Engineer: The surface this nanobody covers on Plasmodium glutaredoxin-1 is a stretch of helix and its neighbouring loops, with a proline and a tyrosine set among charged side chains.

The target is: MAGTSEAVKKWVNKIIEENIIAVFAKTECPYCIKAISILKGYNLNSHMHVENIEKNPDMANIQAYLKELTGKSSVPRIFINKDVVGGCDDLVKENDEGKLKERLQKLGLVN

The starting binder is: DVQLVESGGGLVQPGGSLRLSCAASGFTSSNVVLSWFRQAPGKEREFIGAIDLRRDDTYYAVSEKGRFTISRDNSKNTLYLQMNSLRPEDTAVYYCAAGVWLDPEDPDDYFYYWGQGTLVTVSS

Modelled complex:
């Protein structure tokens, strides 16, 4: 059974651990597109992994694990330096308040 | 009950302009994102831009070079796409789309609707 919960958890954790910015998304989801656009505005392409989960046969298990990690299964699910940021509304709020820029400055990704 | 009807497509010369319309109706709240996409023959569908009605903001694909502008007329429930400096590469079927959220706190709890498309041909 390729969809075993443990294999999916290891795979999701690897993505979060290996990428400073990890976004779990769906390709045509408008809020995913919005969140990714905000992040790309900081020139973060070389540090960002976008995983379009609708293309993965394990999507349901991925979303279940994202719910375990963050409290919500919905996309986008956004992690920066392994910390949970949340979804699009959370990213927009942090961006508007200057907190997103602060995170990125602490990581040496923006000035 | 959500209905999206695109119009305004047609043949236009390179360097020309065209304004597409999308009559968008049947929404019960402002928890809606209205979008434009396009699909050239043999290519995947490509995001152009969107208006998030809940937050009243507009955003575009990063690759968009400022030639296209999205706007909305609330009194007519119409979404517009103004296209300027058109090139043969812009030839495509242009689609209006709507994401309608039942609960804005759960972005996966939505319905996504597509119009039938309107053909834009850019050719001399």
């Amino acid at each position: 059974m390729a969809g075993t919960s443990e294999a999916v958890k290891k795979w999701v954790n690897k993505i979060i651990e290996e990428n400073i910015i990890a976004v779990f998304a769906k390709t045509e989801c408008p809020y995913c597109i919005k969140a990714i656009s905000i992040l790309k505005g900081y020139n973060l392409n070389s540090h960002m992994h976008v995983e379009n989960i609708e293309k993965n046969p394990d999507m349901a298990n991925i979303q279940a694990y994202l719910k375990e990690l963050t409290g919500k299964s919905s996309v986008p699910r956004i992690f920066i330096n392994k910390d949970v940021v949340g979804g699009c509304d959370d990213l927009v709020k942090e961006n508007d308040e200057g907190k997103l820029k602060e995170r990125l400055q602490k990581l040496g990704l923006v000035n | 009950d959500v209905q999206l009807v695109e119009s305004g497509g047609g043949l236009v010369q390179p360097g020309g302009s065209l304004r597409l319309s999308c009559a968008a109706s049947g929404f019960t709240s402002s928890n809606v994102v209205l979008s434009w996409f396009r699909q050239a023959p043999g290519k995947e569908r490509e995001f152009i831009g969107a208006i998030d009605l809940r937050r009243d903001d507009t955003y575009y694909a990063v690759s968009e070079k400022g030639r296209f502008t999205i706007s909305r007329d609330n009194s007519k429930n119409t979404l517009y796409l103004q296209m300027n400096s058109l090139r043969p590469e812009d030839t495509a079927v242009y689609y209006c789309a709507a994401g309608v959220w039942l609960d804005p706190e759960d972005p996966d709890d939505y319905f996504y609707y597509w119009g039938q498309g309107t053909l834009v041909t850019v050719s001399s």

Analyst: Every structure and binding effect here is computed rather than measured. Numbering runs sequentially along each chain, with no antibody scheme. Each step edits the current lead, the best design so far.

Engineer: Might the R55W+Y110V variant be expected to bind more poorly than the start?

Analyst: Yes, far poorer binding is expected. In the binder's CDR2, Arg55 lies against target Val92 and pairs with Asp96, though it also sits near the like-charged Lys34. Tyr110 in CDR3 only grazes target Cys29. The variant cannot be placed reliably, so its contacts offer no explanation.

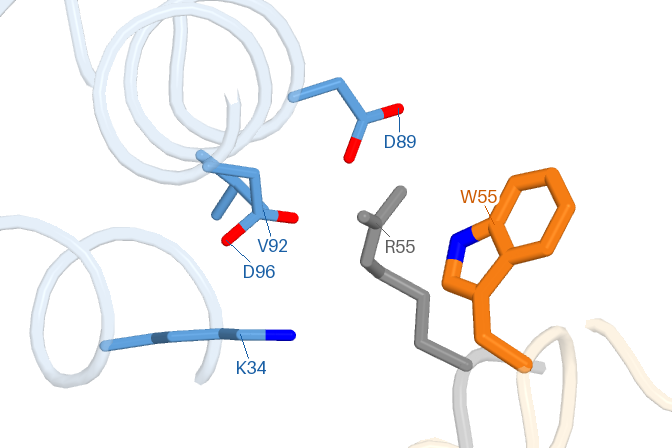
R55W beside target Lys34, Asp89, Val92 and Asp96, with the old side chain gray, the new one orange and target residues blue. Throughout, dashed lines are the polar contacts of just the one model drawn; the description keeps to bonds found in a majority of the models.

Engineer: Estimate whether R54E+D57E improves, impairs or maintains binding.

Analyst: It likely impairs it. In CDR2, Arg54 hydrogen-bonds to target Tyr31 and pairs with Asp89, while binder Asp57 pairs with target Lys34. A glutamate facing Asp89 could be repelled, but there is no dependable model of this complex to check.

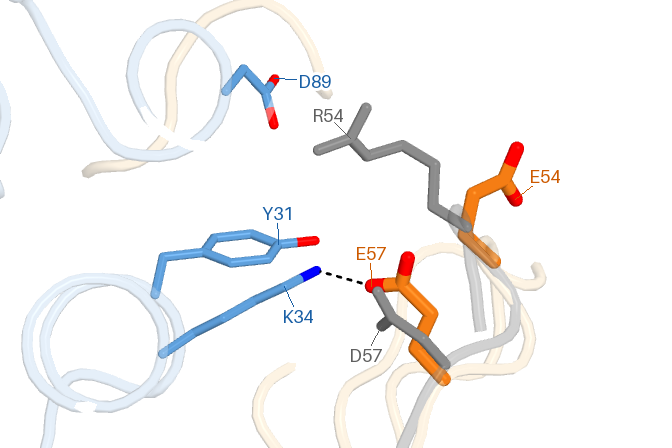
R54E+D57E with target Tyr31, Lys34 and Asp89.

Engineer: Tell me whether G99F leaves binding better or worse.

Analyst: Better, by prediction. Gly99 in CDR3 makes no lasting contact, whereas phenylalanine reaches target Glu28 and Pro30, although binder Tyr112 leaves that proline. The ring probably fills space that glycine leaves empty. This becomes the current lead.

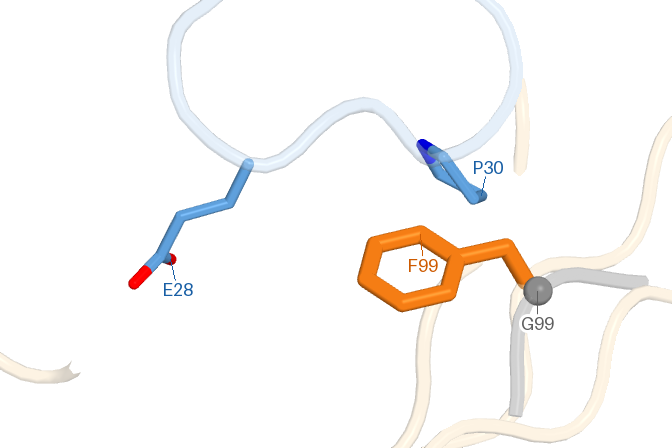
G99F with target Glu28 and Pro30.

Engineer: How would you characterise the impact of Y59D+D106L on the bound state?

Analyst: It is predicted to be destabilised. Tyr59 in CDR2 rests on target Pro30 and Lys34 and hydrogen-bonds to the proline's backbone. Aspartate gains a salt bridge to Lys34 but gives up Pro30, plausibly a poor trade. Position 106 in CDR3 only skims the target with either residue.

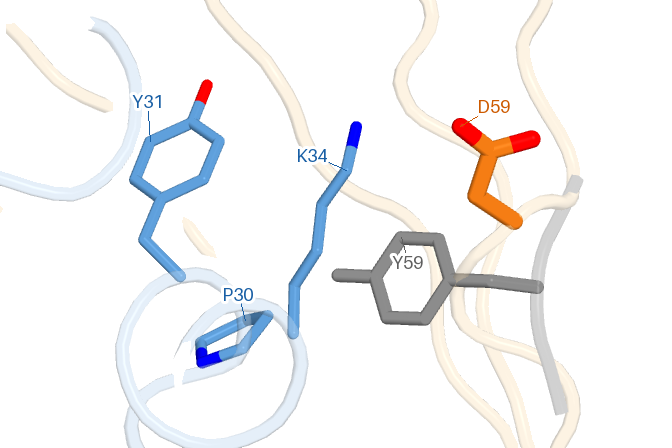
Y59D with target Pro30, Tyr31 and Lys34.

Engineer: Might P104E+Y110P be expected to weaken binding?

Analyst: No, the variant should bind better, and both edits are carried forward. Neither new CDR3 residue holds onto the target, but binder Asp106 now pairs with target Lys67 and binder Asp109 with target Lys26. Binder Glu105 loses its bridge to target Lys72 while escaping the like charge of Asp89. Proline may reshape the loop, though neither edit is tested alone.

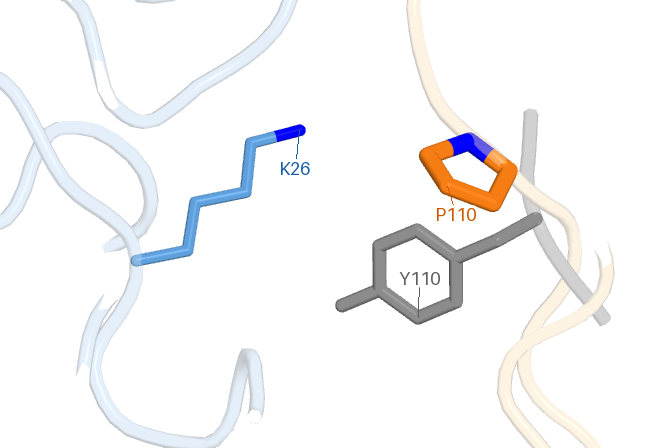
Y110P with target Lys26.

Engineer: What is your estimate for F99G: improved, impaired or maintained binding?

Analyst: Likely impaired. Going back to glycine removes the ring's contact with target Pro30, which suggests that this packing still matters in the altered loop. Phe99 stays.

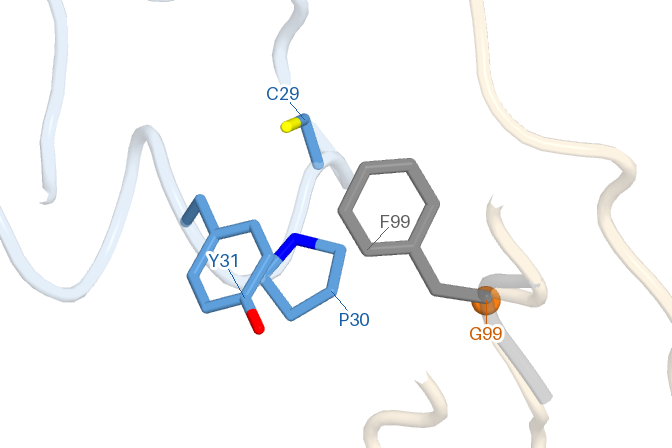
F99G with target Cys29, Pro30 and Tyr31.

Engineer: Does D109Y+P110Y bind better or worse than the current lead?

Analyst: Worse, in the prediction. Binder Asp109 forms a salt bridge with target Lys26 and a hydrogen bond with Gln63, and tyrosine keeps neither. The restored Tyr110 meets target Ser74, but bridges to target Lys67 and Asp89 also go. The lost charge pairs probably outweigh the new packing.

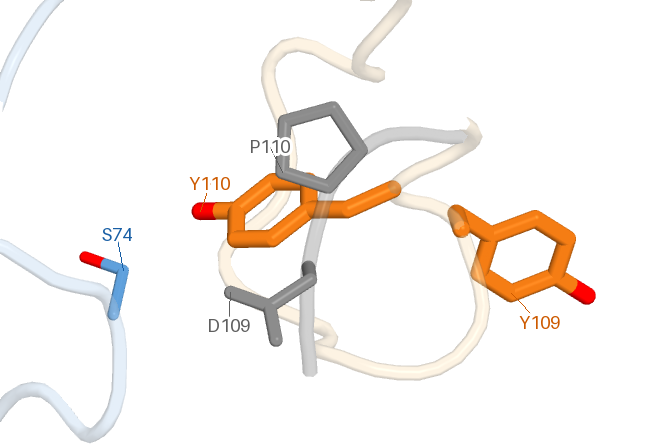
D109Y+P110Y near target Ser74, with the old binder laid onto the new pose.

Engineer: What does F99W+D109Y do to the bound state?

Analyst: It is modelled as less stable. Binder Trp99 spreads across target Glu28, Cys29 and Pro30, but Tyr109 again forfeits the links to target Lys26 and Gln63. That shared edit is the natural suspect, leaving tryptophan's own effect unresolved.

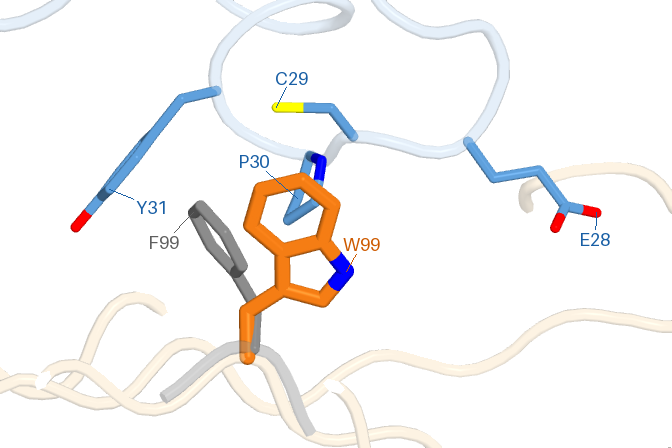
F99W with target Glu28, Cys29, Pro30 and Tyr31.

Engineer: Would you expect Y59R to bind more poorly?

Analyst: Yes, much poorer binding is expected. No trustworthy pose emerges for the variant. Presumably a flexible, positive arginine cannot reproduce the tyrosine's fit against target Pro30 and the equally positive Lys34.

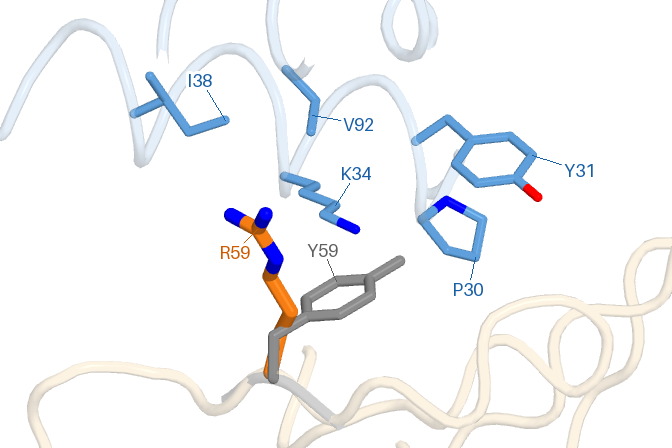
Y59R laid onto the earlier design's pose, near target Pro30, Tyr31 and Lys34.

Engineer: Estimate the effect of R54N+D108L on binding.

Analyst: It likely maintains it, and the current lead stays. Binder position 54 loses its bridge to target Asp89, and position 108 in CDR3 its hydrogen bond to target Ser73. New packing may compensate, with binder Trp101 on target Pro30 and binder Asp106 on target Lys72.

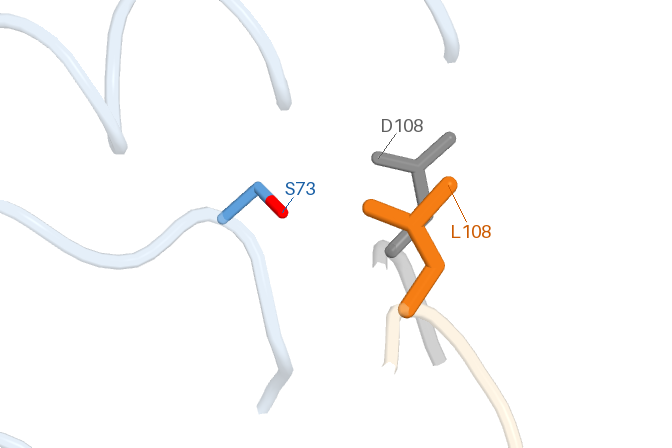
D108L with target Ser73.

Engineer: Tell me whether D106W+Y112I binds better or worse than the current lead.

Analyst: Far better, as predicted binding goes, so both edits are kept. Position 106 trades its bridge to target Lys67 for packing across Cys29, Pro30 and Tyr31 and a hydrogen bond to the Val75 backbone. Tryptophan's broad ring and NH group seem well suited to that mix. Binder Glu105 regains target Lys72, and binder Asp108 adds contacts with target Lys26 and Ser73. Position 112, also in CDR3, goes from marginal contact to nothing steady.

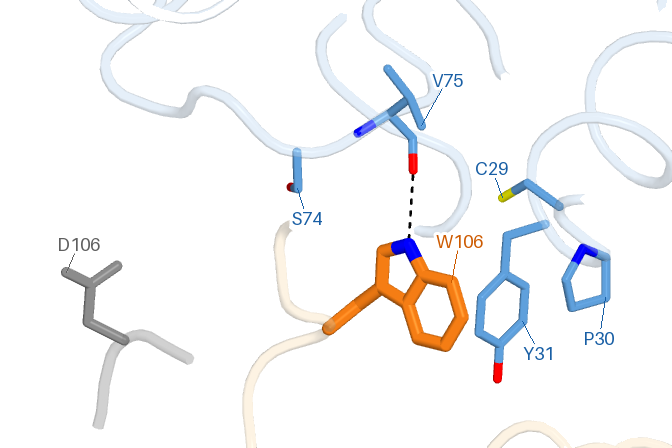
D106W with target Cys29, Pro30, Tyr31 and Val75, the old binder laid onto the new pose.

Engineer: How would you describe the bound state after R54H+D57R?

Analyst: Strongly destabilised, according to the model. Both positions let go, losing their links to target Tyr31, Asp89 and Lys34. Since an earlier step tolerates losing Arg54, the charge reversal facing Lys34 may matter more, but these edits aren't separated.

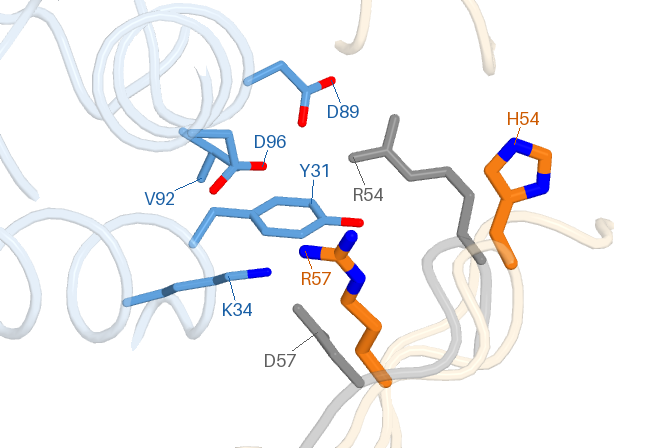
R54H+D57R with target Tyr31, Lys34 and Asp89.

Engineer: Might Y59V+F99V bind the target more poorly?

Analyst: Yes, a large loss is expected. Binder Val59 still touches target Lys34 but has no hydroxyl for the Pro30 backbone, and binder Val99 loses the packing on that proline. Valine appears too short to stand in for these rings.

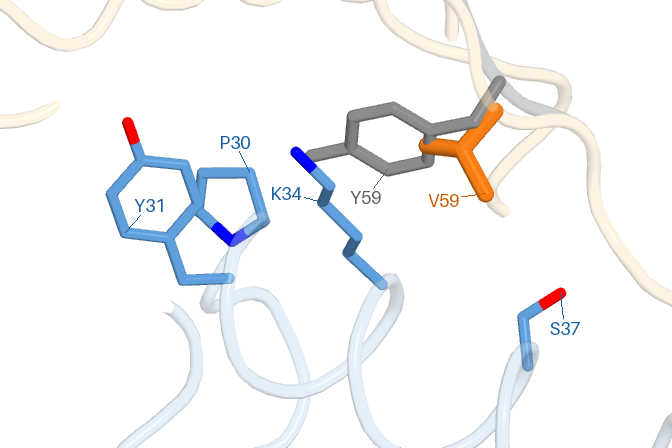
Y59V with target Pro30, Tyr31, Lys34 and Ser37.

Engineer: Would V33I+D108E improve, impair or maintain binding?

Analyst: It likely impairs it severely. In CDR1, Ile33 covers target Pro30 and Tyr31 as valine does. Binder Glu108 keeps target Ser73 but loses the hydrogen bonds to Lys26 and Ser74, and binder Trp106 slips off target Cys29 and Pro30. Each edit adds just one carbon, suggesting a tight fit at one or both sites.

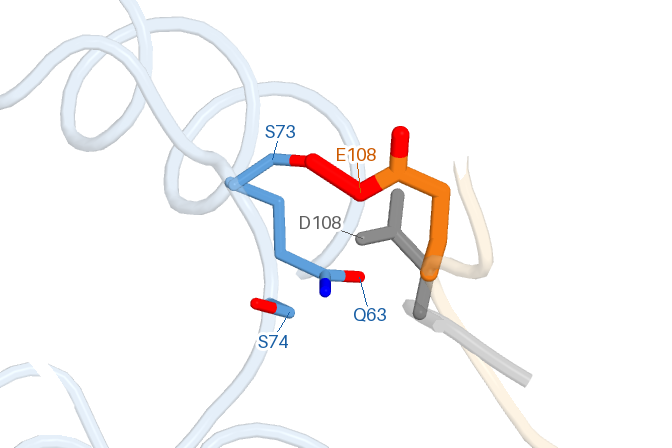
D108E with target Gln63, Ser73 and Ser74.

Engineer: Is binding better or worse with W106D?

Analyst: Worse, by prediction. Aspartate merely brushes target Lys72, abandoning the Cys29, Pro30 and Tyr31 patch and the Val75 backbone. Because binder Ile112 remains, this step shows that the tryptophan itself contributes.

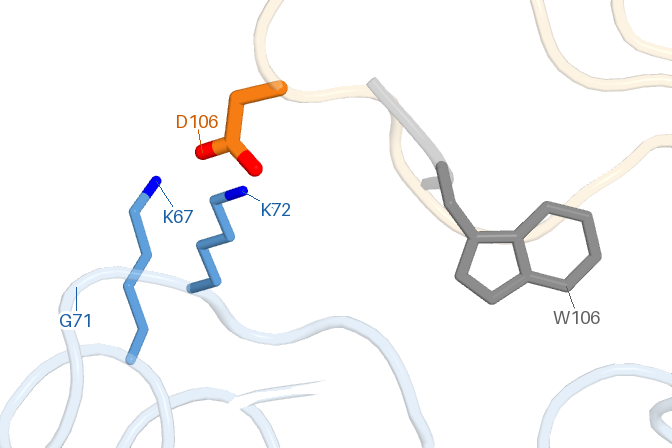
W106D with target Lys67, Gly71 and Lys72, the old binder laid onto the new pose.

Engineer: How would you characterise the impact of E105G+D108G on the complex?

Analyst: It is predicted to be greatly destabilised. CDR3 loses Glu105's bridge to target Lys72 and Asp108's hydrogen bonds to target Lys26, Ser73 and Ser74. Binder Trp106 also sheds part of its packing, so the flanking acids may brace it, while glycines probably loosen the loop.

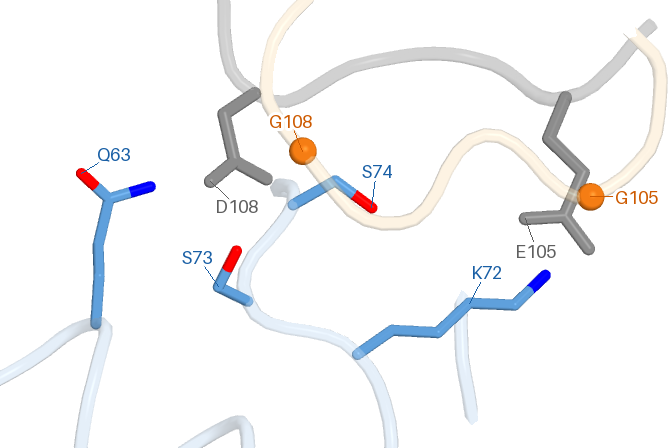
E105G+D108G with target Gln63, Lys72, Ser73 and Ser74.

Engineer: Should we expect poorer binding from D52Y?

Analyst: Yes, far poorer binding is predicted. Asp52 in CDR2 hydrogen-bonds to target Tyr31 and pairs with Lys34. Tyrosine packs more widely but loses both links, and it takes over the bond to the target's Pro30 backbone from binder Tyr59. A small acid seems to suit this spot better than added bulk.

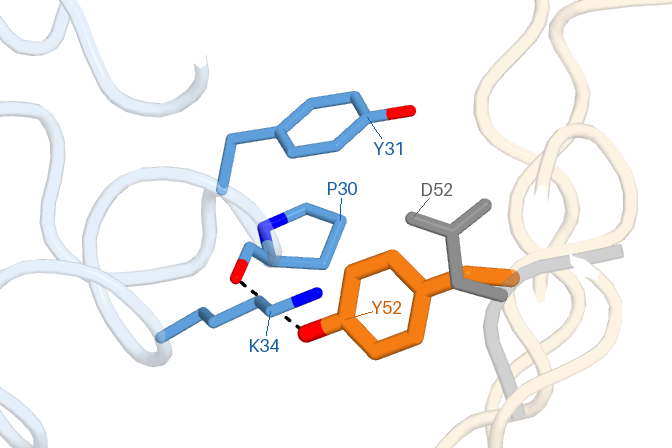
D52Y with target Pro30, Tyr31 and Lys34.

Engineer: Estimate whether P107S+D108H improves, impairs or maintains binding.

Analyst: It likely impairs it. Position 107 in CDR3 stays at the fringe, while His108 loses the aspartate's hydrogen bonds to target Lys26, Ser73 and Ser74. Binder Arg54 also releases target Tyr31 and Asp89. New hydrogen bonds elsewhere in CDR3 apparently fail to make up the difference.

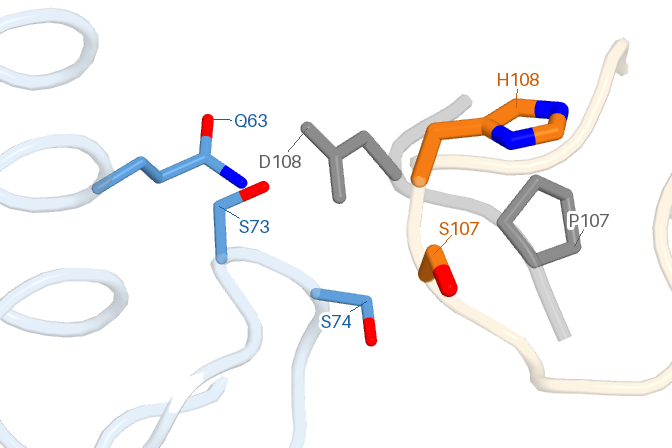
P107S+D108H with target Gln63, Ser73 and Ser74.

Engineer: Which design comes out best overall?

Analyst: The one carrying G99F+P104E+D106W+Y110P+Y112I. It is predicted to bind far better than the start, with a confidently modelled interface.

Its sequence is: DVQLVESGGGLVQPGGSLRLSCAASGFTSSNVVLSWFRQAPGKEREFIGAIDLRRDDTYYAVSEKGRFTISRDNSKNTLYLQMNSLRPEDTAVYYCAAFVWLDEEWPDDPFIYWGQGTLVTVSS

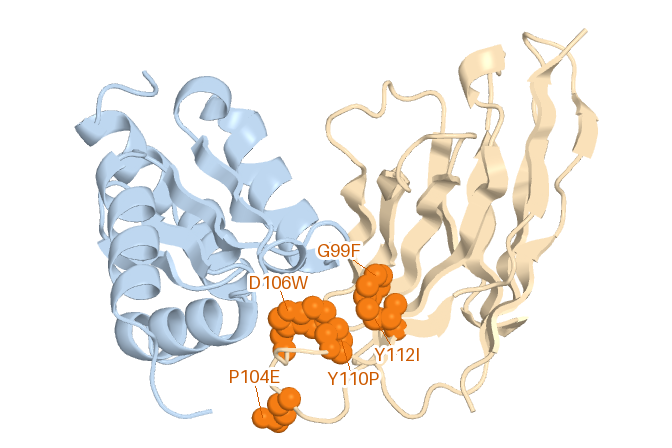
The whole final complex, with the target pale blue, the binder pale orange and side chains that differ from the start as orange spheres.

Engineer: So what does this target want from a binder?

Analyst: The predictions favour aromatic rings around target Pro30. Binder Phe99 and Trp106 are each supported by a reversion, and Tyr59 adds a hydrogen bond to the proline's backbone.

Around that core they favour acids facing the target's lysines: binder Asp52 and Asp57 at Lys34, Glu105 at Lys72, and Asp109 at Lys26. With Trp106 present, the short Asp108 appears to suit the loop at target Ser73 and Ser74. Except for Asp52, the evidence on these acids comes from paired edits, and the separate worth of binder Glu104, Pro110 and Ile112 is unknown.

They disfavour new positive charge near target Lys34, shrinking the core rings, and swapping the binder's salt-bridging residues at 52, 55 or 109 for aromatics. Added bulk is favoured where it reaches the proline patch and leaves the surrounding polar contacts largely intact.